Side-chain replacements in a minibinder against a Campylobacterota beta-lactamase

The target is a beta-lactamase from Campylobacterota, possibly a single domain of it: MKKLNYLFIILSSASLLLYGGEMTQRSFEATLKKCEAEDNGAACAKLYYYFISSKRAYLADLQLDKQKALYYAKKACVLNDRDGCVTAGMTLYYGDQHAGIARDKESGRGLLKKACELGQDDVCTFFLNPNF

The starting design is a 66-residue minibinder: MTEEELREREEEAIEEAVQVLSLILGKPPESFETRADFEAVVDGTPPGSLAFALALVMVEILEAFE

Folding the sequences together gives this model.
Amino acid sequence: MKKLNYLFIILSSASLLLYGGEMTQRSFEATLKKCEAEDNGAACAKLYYYFISSKRAYLADLQLDKQKALYYAKKACVLNDRDGCVTAGMTLYYGDQHAGIARDKESGRGLLKKACELGQDDVCTFFLNPNF
Amino acid sequence: MTEEELREREEEAIEEAVQVLSLILGKPPESFETRADFEAVVDGTPPGSLAFALALVMVEILEAFE
Repeated sequence: MKKLNYLFIILSSASLLLYGGEMTQRSFEATLKKCEAEDNGAACAKLYYYFISSKRAYLADLQLDKQKALYYAKKACVLNDRDGCVTAGMTLYYGDQHAGIARDKESGRGLLKKACELGQDDVCTFFLNPNF
Repeated sequence: MTEEELREREEEAIEEAVQVLSLILGKPPESFETRADFEAVVDGTPPGSLAFALALVMVEILEAFE
């Protein structure tokens, strides 16, 4: 009985891992539709995380693409999403040489200024404050 | 641009980011030397915060060297 229960639990865990991969793919496709078809800024900001190397979702066929990550963060900022503005702003301000993202401090500060205007207080306090 | 010039610009960007992160978190700049140090900041700060976003960009930059 307990050995059979552990086998059932193990099989359920393996099934959840395979199903979780499929659910992650469906989640990505739904997020992409919300961003591109519905102009949902928060969905666009979330897409950034699908295309970077760190915190990457468990998607077997989703490729690392930092140019695409930046594109969606910038689109999120255009759609007045604060997280998109901070993310795209920081990416441009510091650049990413290996990704072919040239450092552009002026563009980066512009997006960070928008994040501050949207209520991102830590950006206002620590990055854009002329006293720093 | 030469490979040396690109490396120097990247090192400058990282150094500048470390100074900002040091100010935000109240830790000495020596606290932020490796990719693992920046990953700890990502894991230890609220998503969408300035410290989170800055550290995440540093993780992404440093990933290319490992």

All structures and binding effects here are model predictions, and experiments might show something different.

The first mutant combines L6K in binder helix 1 with A64G in helix 3, and it ranks better than the starting design. L6 lies against target Q97, while K6 reaches both Q97 and H98, and binder E3 and E10 also pick up H98. G64 only grazes that histidine, which A64 rested against. A long polar side chain plausibly suits this polar patch, though neither replacement is tested alone. Both carry forward in the parent, the best design so far.

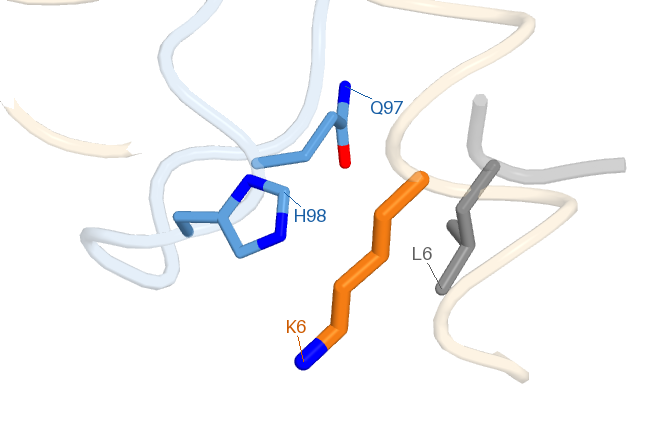
L6K beside target Q97 and H98, with the old side chain in gray, the new one in orange and target residues in blue. These views use one predicted model apiece and draw its polar contacts as dashes; some don't hold up in repeat predictions, and the text doesn't count them.

With A13S, E16D and I24M, all in helix 1, the modelled interaction gets weaker. S13 adds a hydrogen bond to the backbone of target Y94, but the shorter D16 gives up the salt bridges to R103 and K105 and turns to Y94 as well. M24 keeps target F126 and loses F132, and the helix's new H98 contacts disappear. The added hydrogen bonds apparently do not cover these losses.

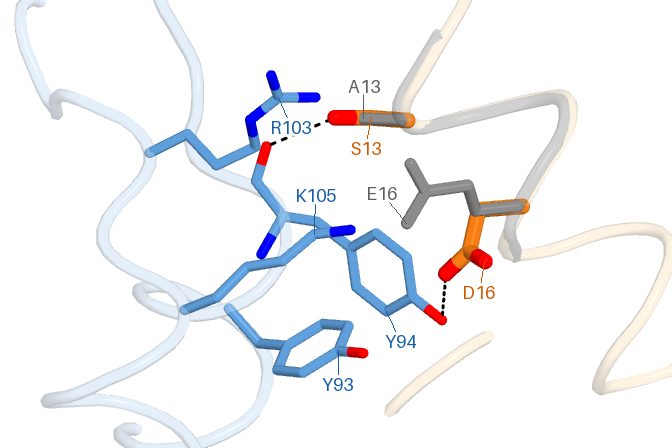
E16D and A13S near target Y94, R103 and K105.

Pairing E16D with M58N ranks far worse, and the binder cannot be placed reliably. In the parent, M58 in helix 3 lies against the ring of target Y94. A short polar amide is probably a poor substitute there, although there are no mutant contacts to confirm it.

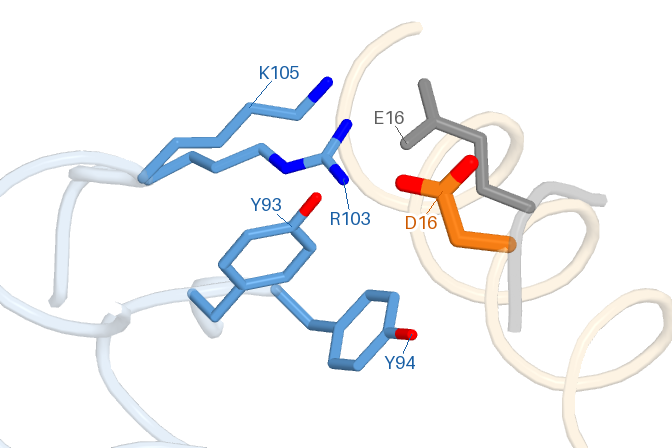
E16D near target R103 and K105, overlaid on the parent's pose.

E12D and L54I leave the ranking about unchanged, so the parent stays. Position 12 in helix 1 goes from no stable contact to a glancing one with target R103. In helix 3, I54 keeps the leucine's contacts with target M90 and Y94 and adds F127. This hydrophobic site seems to accept either isomer.

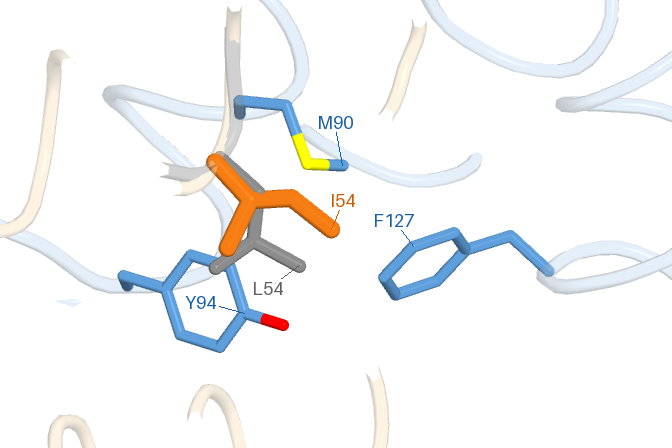
L54I among target M90, Y94 and F127.

The mutant carrying R35K, L50I and V57F ranks far worse. Position 35 in helix 2 has no lasting target contact with either side chain, whereas both helix 3 replacements lose target M90. I50 retains V123, F127 and the backbone hydrogen bond to D122, and F57 sits against T91 and Y94 where valine met M90 and T91. Helix 1 also lets go of H98. Shape appears to matter around M90, since all these helix 3 side chains are hydrophobic.

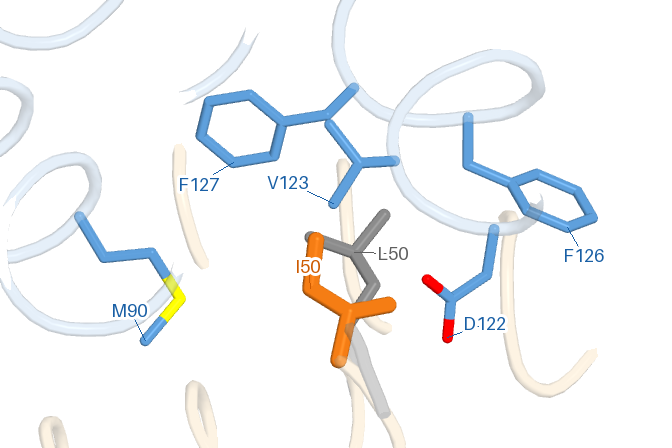
L50I with target M90, D122, V123 and F127.

L56M and V57A, neighbors in helix 3, make the modelled interaction much weaker. M56 keeps target I52 but loses Y49, while A57 loses T91 and only skims M90 and Y94. Helix 1 again loses H98. Alanine probably leaves unfilled the space that valine's methyl groups occupy.

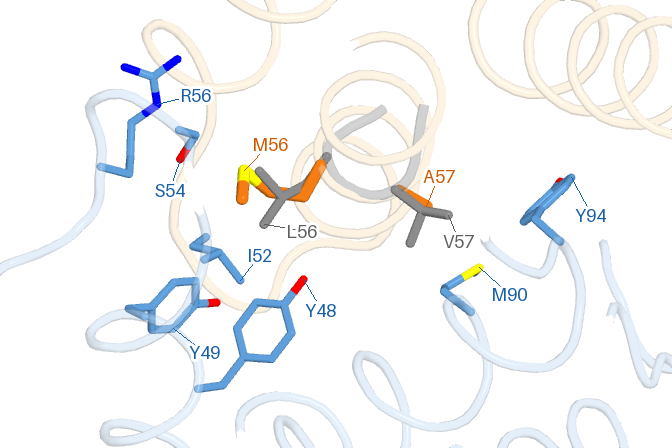
L56M and V57A near target Y49, I52, M90 and Y94.

Combining K6H with E60K ranks worse. H6 hydrogen-bonds to target Q97 but no longer reaches H98, which binder E3 and E10 also lose. In helix 3, K60 keeps a backbone hydrogen bond to target K66 but forfeits the salt bridge and the contact with S53. Placing one lysine beside another may add repulsion to the cost of losing H98.

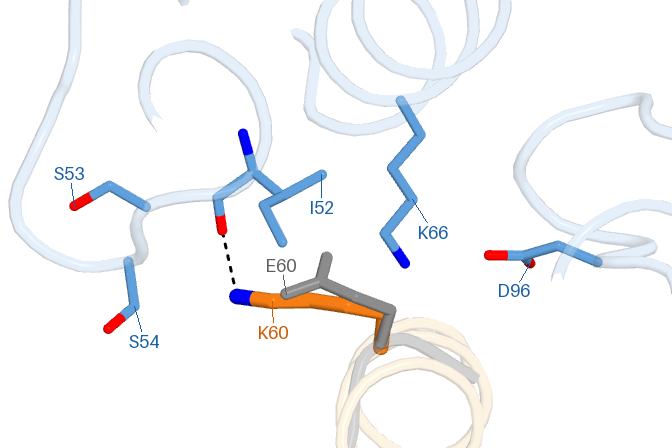
E60K beside target I52, S53 and K66.

Under E16Q and L50F the design ranks far worse, with no dependable model of the complex. Glutamine removes the charge that pairs with target R103 and K105. Phenylalanine brings a rigid ring to the site where L50 nestles among target M90, D122, V123 and F127. Lost attraction, crowding or both could be responsible.

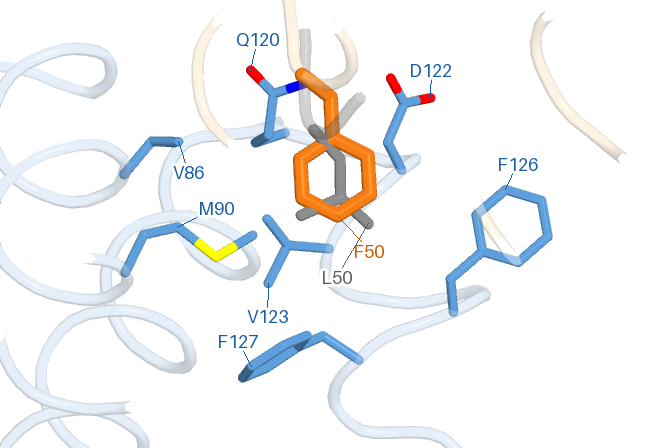
L50F with target M90, D122, V123 and F127.

When E16Q is joined by E3V, the modelled interaction is much weaker than the parent's. V3, at the start of helix 1, cannot make the glutamate's hydrogen bond to target H98, and binder K6 loses that residue too. Q16 hydrogen-bonds to target Y94 in place of both salt bridges. Helix 1 thus loses two polar anchors, and new contacts from binder V20 and L23 to target F126 do not appear to compensate.

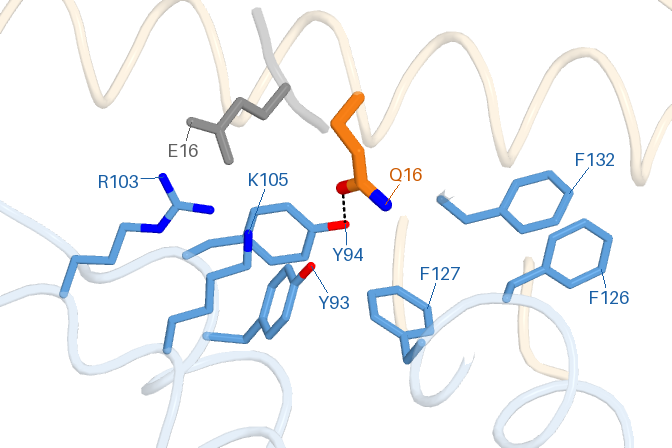
E16Q near target Y94, R103 and K105.

E10N, A13W and V42W together rank far worse and leave the binding position uncertain. In the parent, E10 hydrogen-bonds to target Q97 and H98, A13 sits against Y94, and V42 in helix 2 just brushes R56. Tryptophan may be too large for the alanine's place, but its effect cannot be separated from the other two.

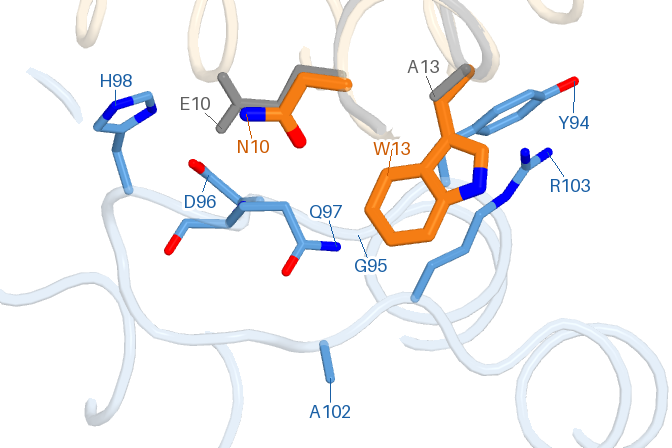
E10N and A13W near target Y94, Q97 and H98, overlaid on the parent's pose.

A mutant with E16D, A17R and V42L ranks far worse. D16 keeps the salt bridge to target R103 but not K105, R17 touches Y94 as the alanine did, and L42 has no lasting contact. The binder shifts, and the start of helix 1 loses contacts with target Q97 and H98. A bulky, positive arginine in place of a small interface residue is a plausible cause.

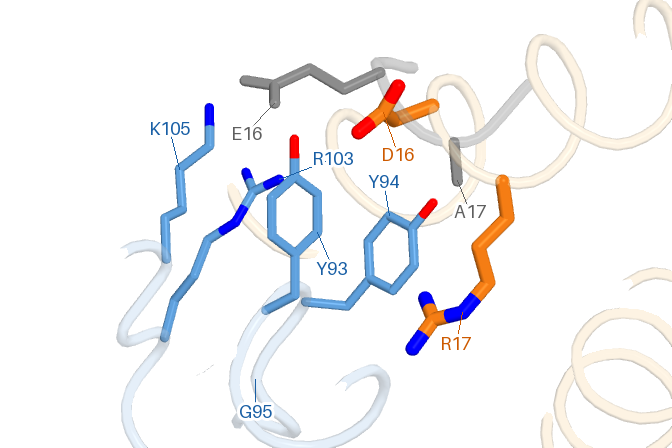
E16D and A17R near target Y94, R103 and K105.

The modelled interaction weakens greatly with E10H, L56Y and V57N. H10 loses the glutamate's contacts with target Q97 and H98, and binder E3 and K6 come away from that patch. Y56 keeps target I52 without Y49, and N57 trades M90 and T91 for Y94. A polar amide likely suits the surface of M90 less well than valine does.

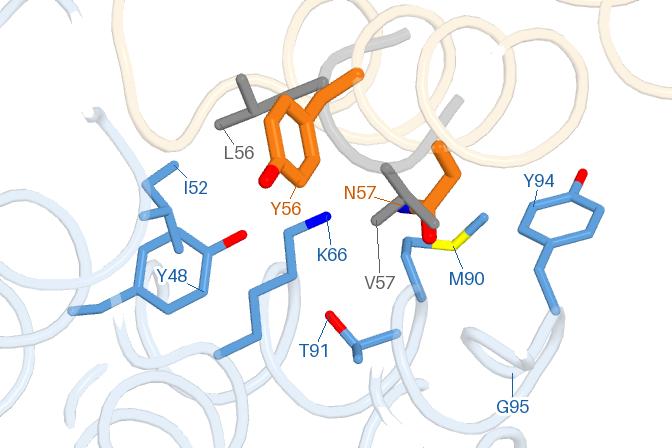
V57N and L56Y near target I52, M90, T91 and Y94.

K6T, V20Y and L50H give a mutant that ranks far worse and has no trustworthy placement. Threonine is much shorter than the lysine that spans target Q97 and H98, and tyrosine is much larger than the helix 1 valine against F132. Histidine puts a polar ring into the largely hydrophobic site around target M90 and V123. Any of these could contribute.

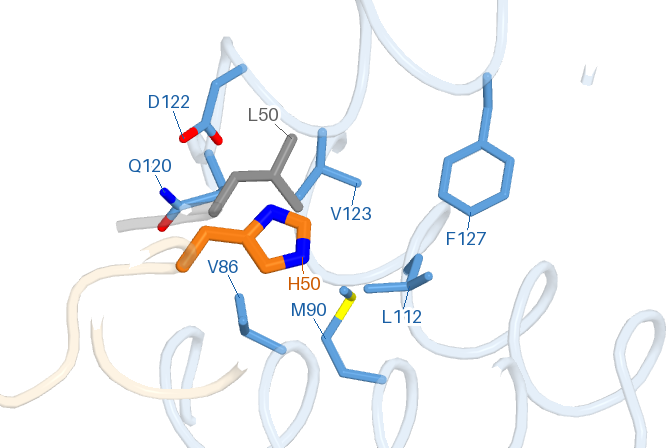
L50H among target M90, D122, V123 and F127.

Three phenylalanines, E16F, G48F and I61F, also rank far worse, without a reliable complex. F16 cannot form the salt bridges, and F61 adds bulk where the helix 3 isoleucine meets target D96. G48 lies in the loop before helix 3 and hydrogen-bonds through its backbone to target Q120, an arrangement that may depend on glycine's flexibility and small size.

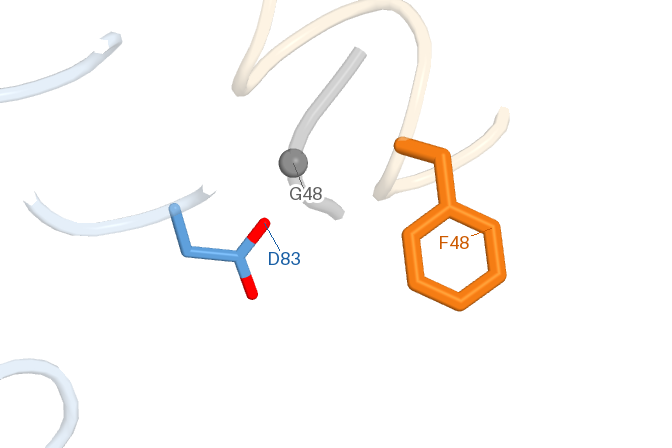
G48F near target D83, overlaid on the parent's pose.

With A53M, E60D and F65L, all in helix 3, the modelled interaction becomes much weaker. A53 only grazes target V86 and M90, whereas M53 extends to D83, V86 and T87. D60 stays near target I52 and K66 but loses the salt bridge, and L65 loses a light touch on H98, as binder E3 and K6 lose their contacts there. The methionine may wedge the helix out of position despite touching more of the target.

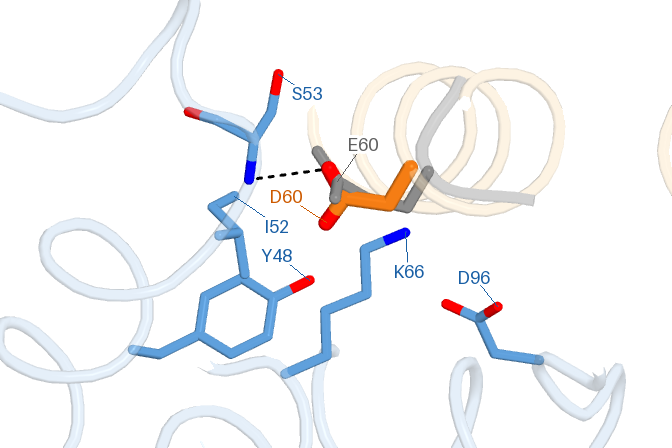
E60D beside target I52, S53 and K66.

R9K, E16D and L56I rank about level with the parent, which is kept. K9 in helix 1 rests against target Q97 as arginine did, and D16 holds the salt bridge to R103 alone. I56 moves from target Y49 and I52 to Y48, while binder A53 settles against V86 and M90. Aspartate at 16 is therefore tolerable in this setting, which points suspicion at its partners in the earlier mutants.

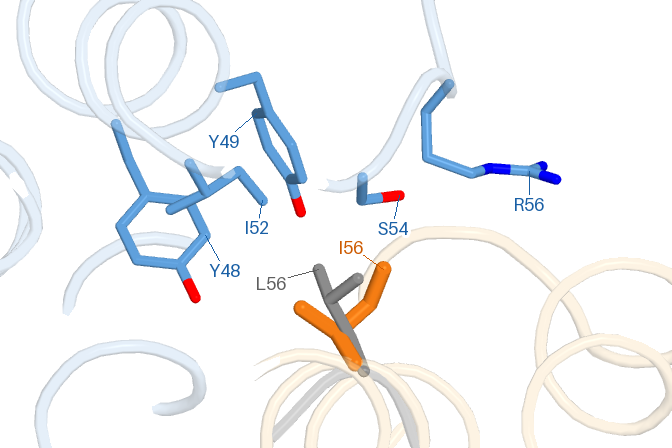
L56I near target Y48, Y49 and I52.

The pair G48V and V57W ranks far worse, and no convincing bound position emerges. Valine restricts the loop backbone that bonds to target Q120, and tryptophan needs far more room than V57 takes against M90 and T91. Both resemble earlier enlargements at these positions, though neither is isolated.

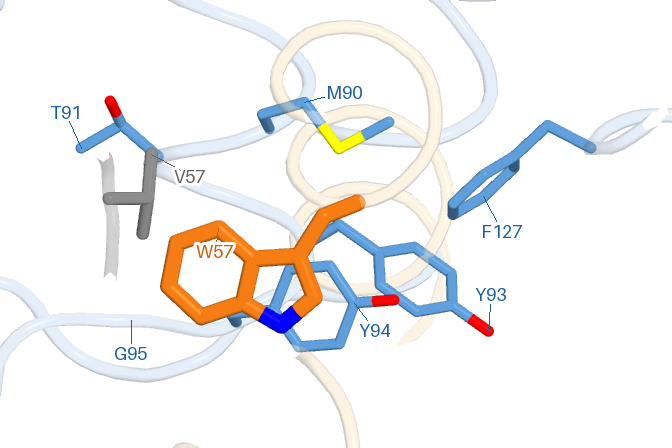
V57W near target M90, T91 and Y94, overlaid on the parent's pose.

E10A, E16D and E60Q make the modelled interaction stronger, and all three are kept. A10 gives up its contacts with target Q97 and H98 but removes a negative charge close to D96, while binder E3 and K6 stay on H98. D16 retains the R103 salt bridge. Q60 exchanges the K66 salt bridge for a hydrogen bond to target Y48, still lying against I52 and K66, and the backbone of binder G64 now bonds to H98. Charge relief may help, but the mutants with N10 and H10 remove the same charge and rank far worse, so the gain belongs to the combination.

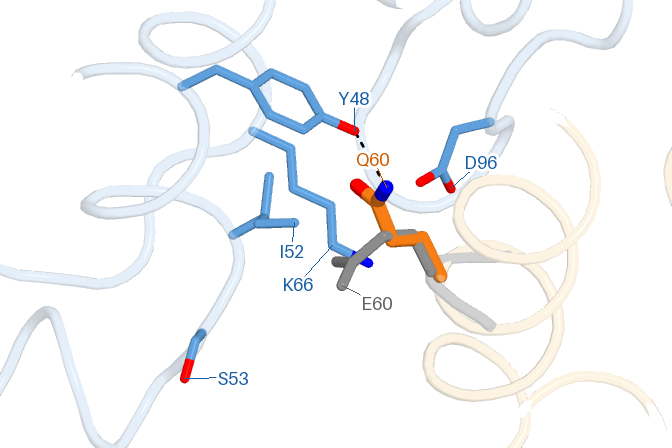
E60Q with target Y48, I52 and K66.

This mutant is the best design overall. It carries L6K, E10A, E16D, E60Q and A64G, ranks better than the start, and has a confidently predicted interface.

Its sequence is: MTEEEKRERAEEAIEDAVQVLSLILGKPPESFETRADFEAVVDGTPPGSLAFALALVMVQILEGFE

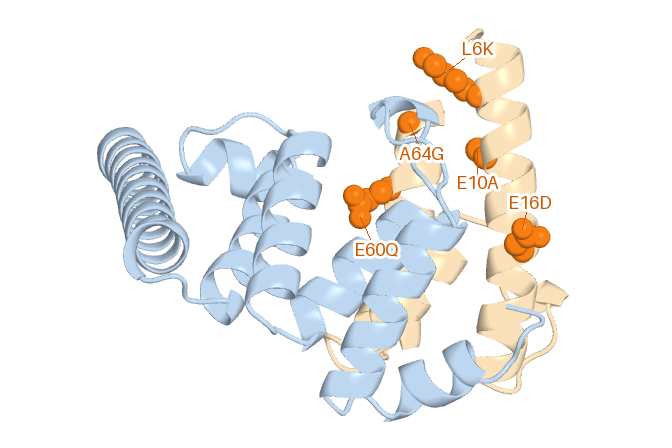
The final complex, with the target in pale blue, the binder in pale orange and side chains that differ from the start as orange spheres.

The predictions favor a binder that covers target M90, T91, Y94 and V123 with moderately sized hydrophobic side chains from helix 3: leucine at 50, leucine or isoleucine at 54, valine at 57 and methionine at 58. Leucine or isoleucine at 56 suits the neighboring patch of target Y48, Y49 and I52. The favored designs also keep alanine at 13, 17 and 53, and glycine at 48 for the backbone bond to target Q120.

Around that core, the predictions favor an acidic residue at 16 facing target R103, and glutamate or glutamine at 60 beside target K66, with glutamine and A10 in the best combination. E3 and K6 on target H98 deserve to be kept, since every lower-ranking mutant with interpretable contacts loses that connection. The changes to avoid are aromatic or polar residues at 50 and 57, alanine at 57, bulk at the small positions, loss of the acid at 16, and lysine or aspartate at 60. Every replacement was tested alongside others, so these preferences are inferences from combinations.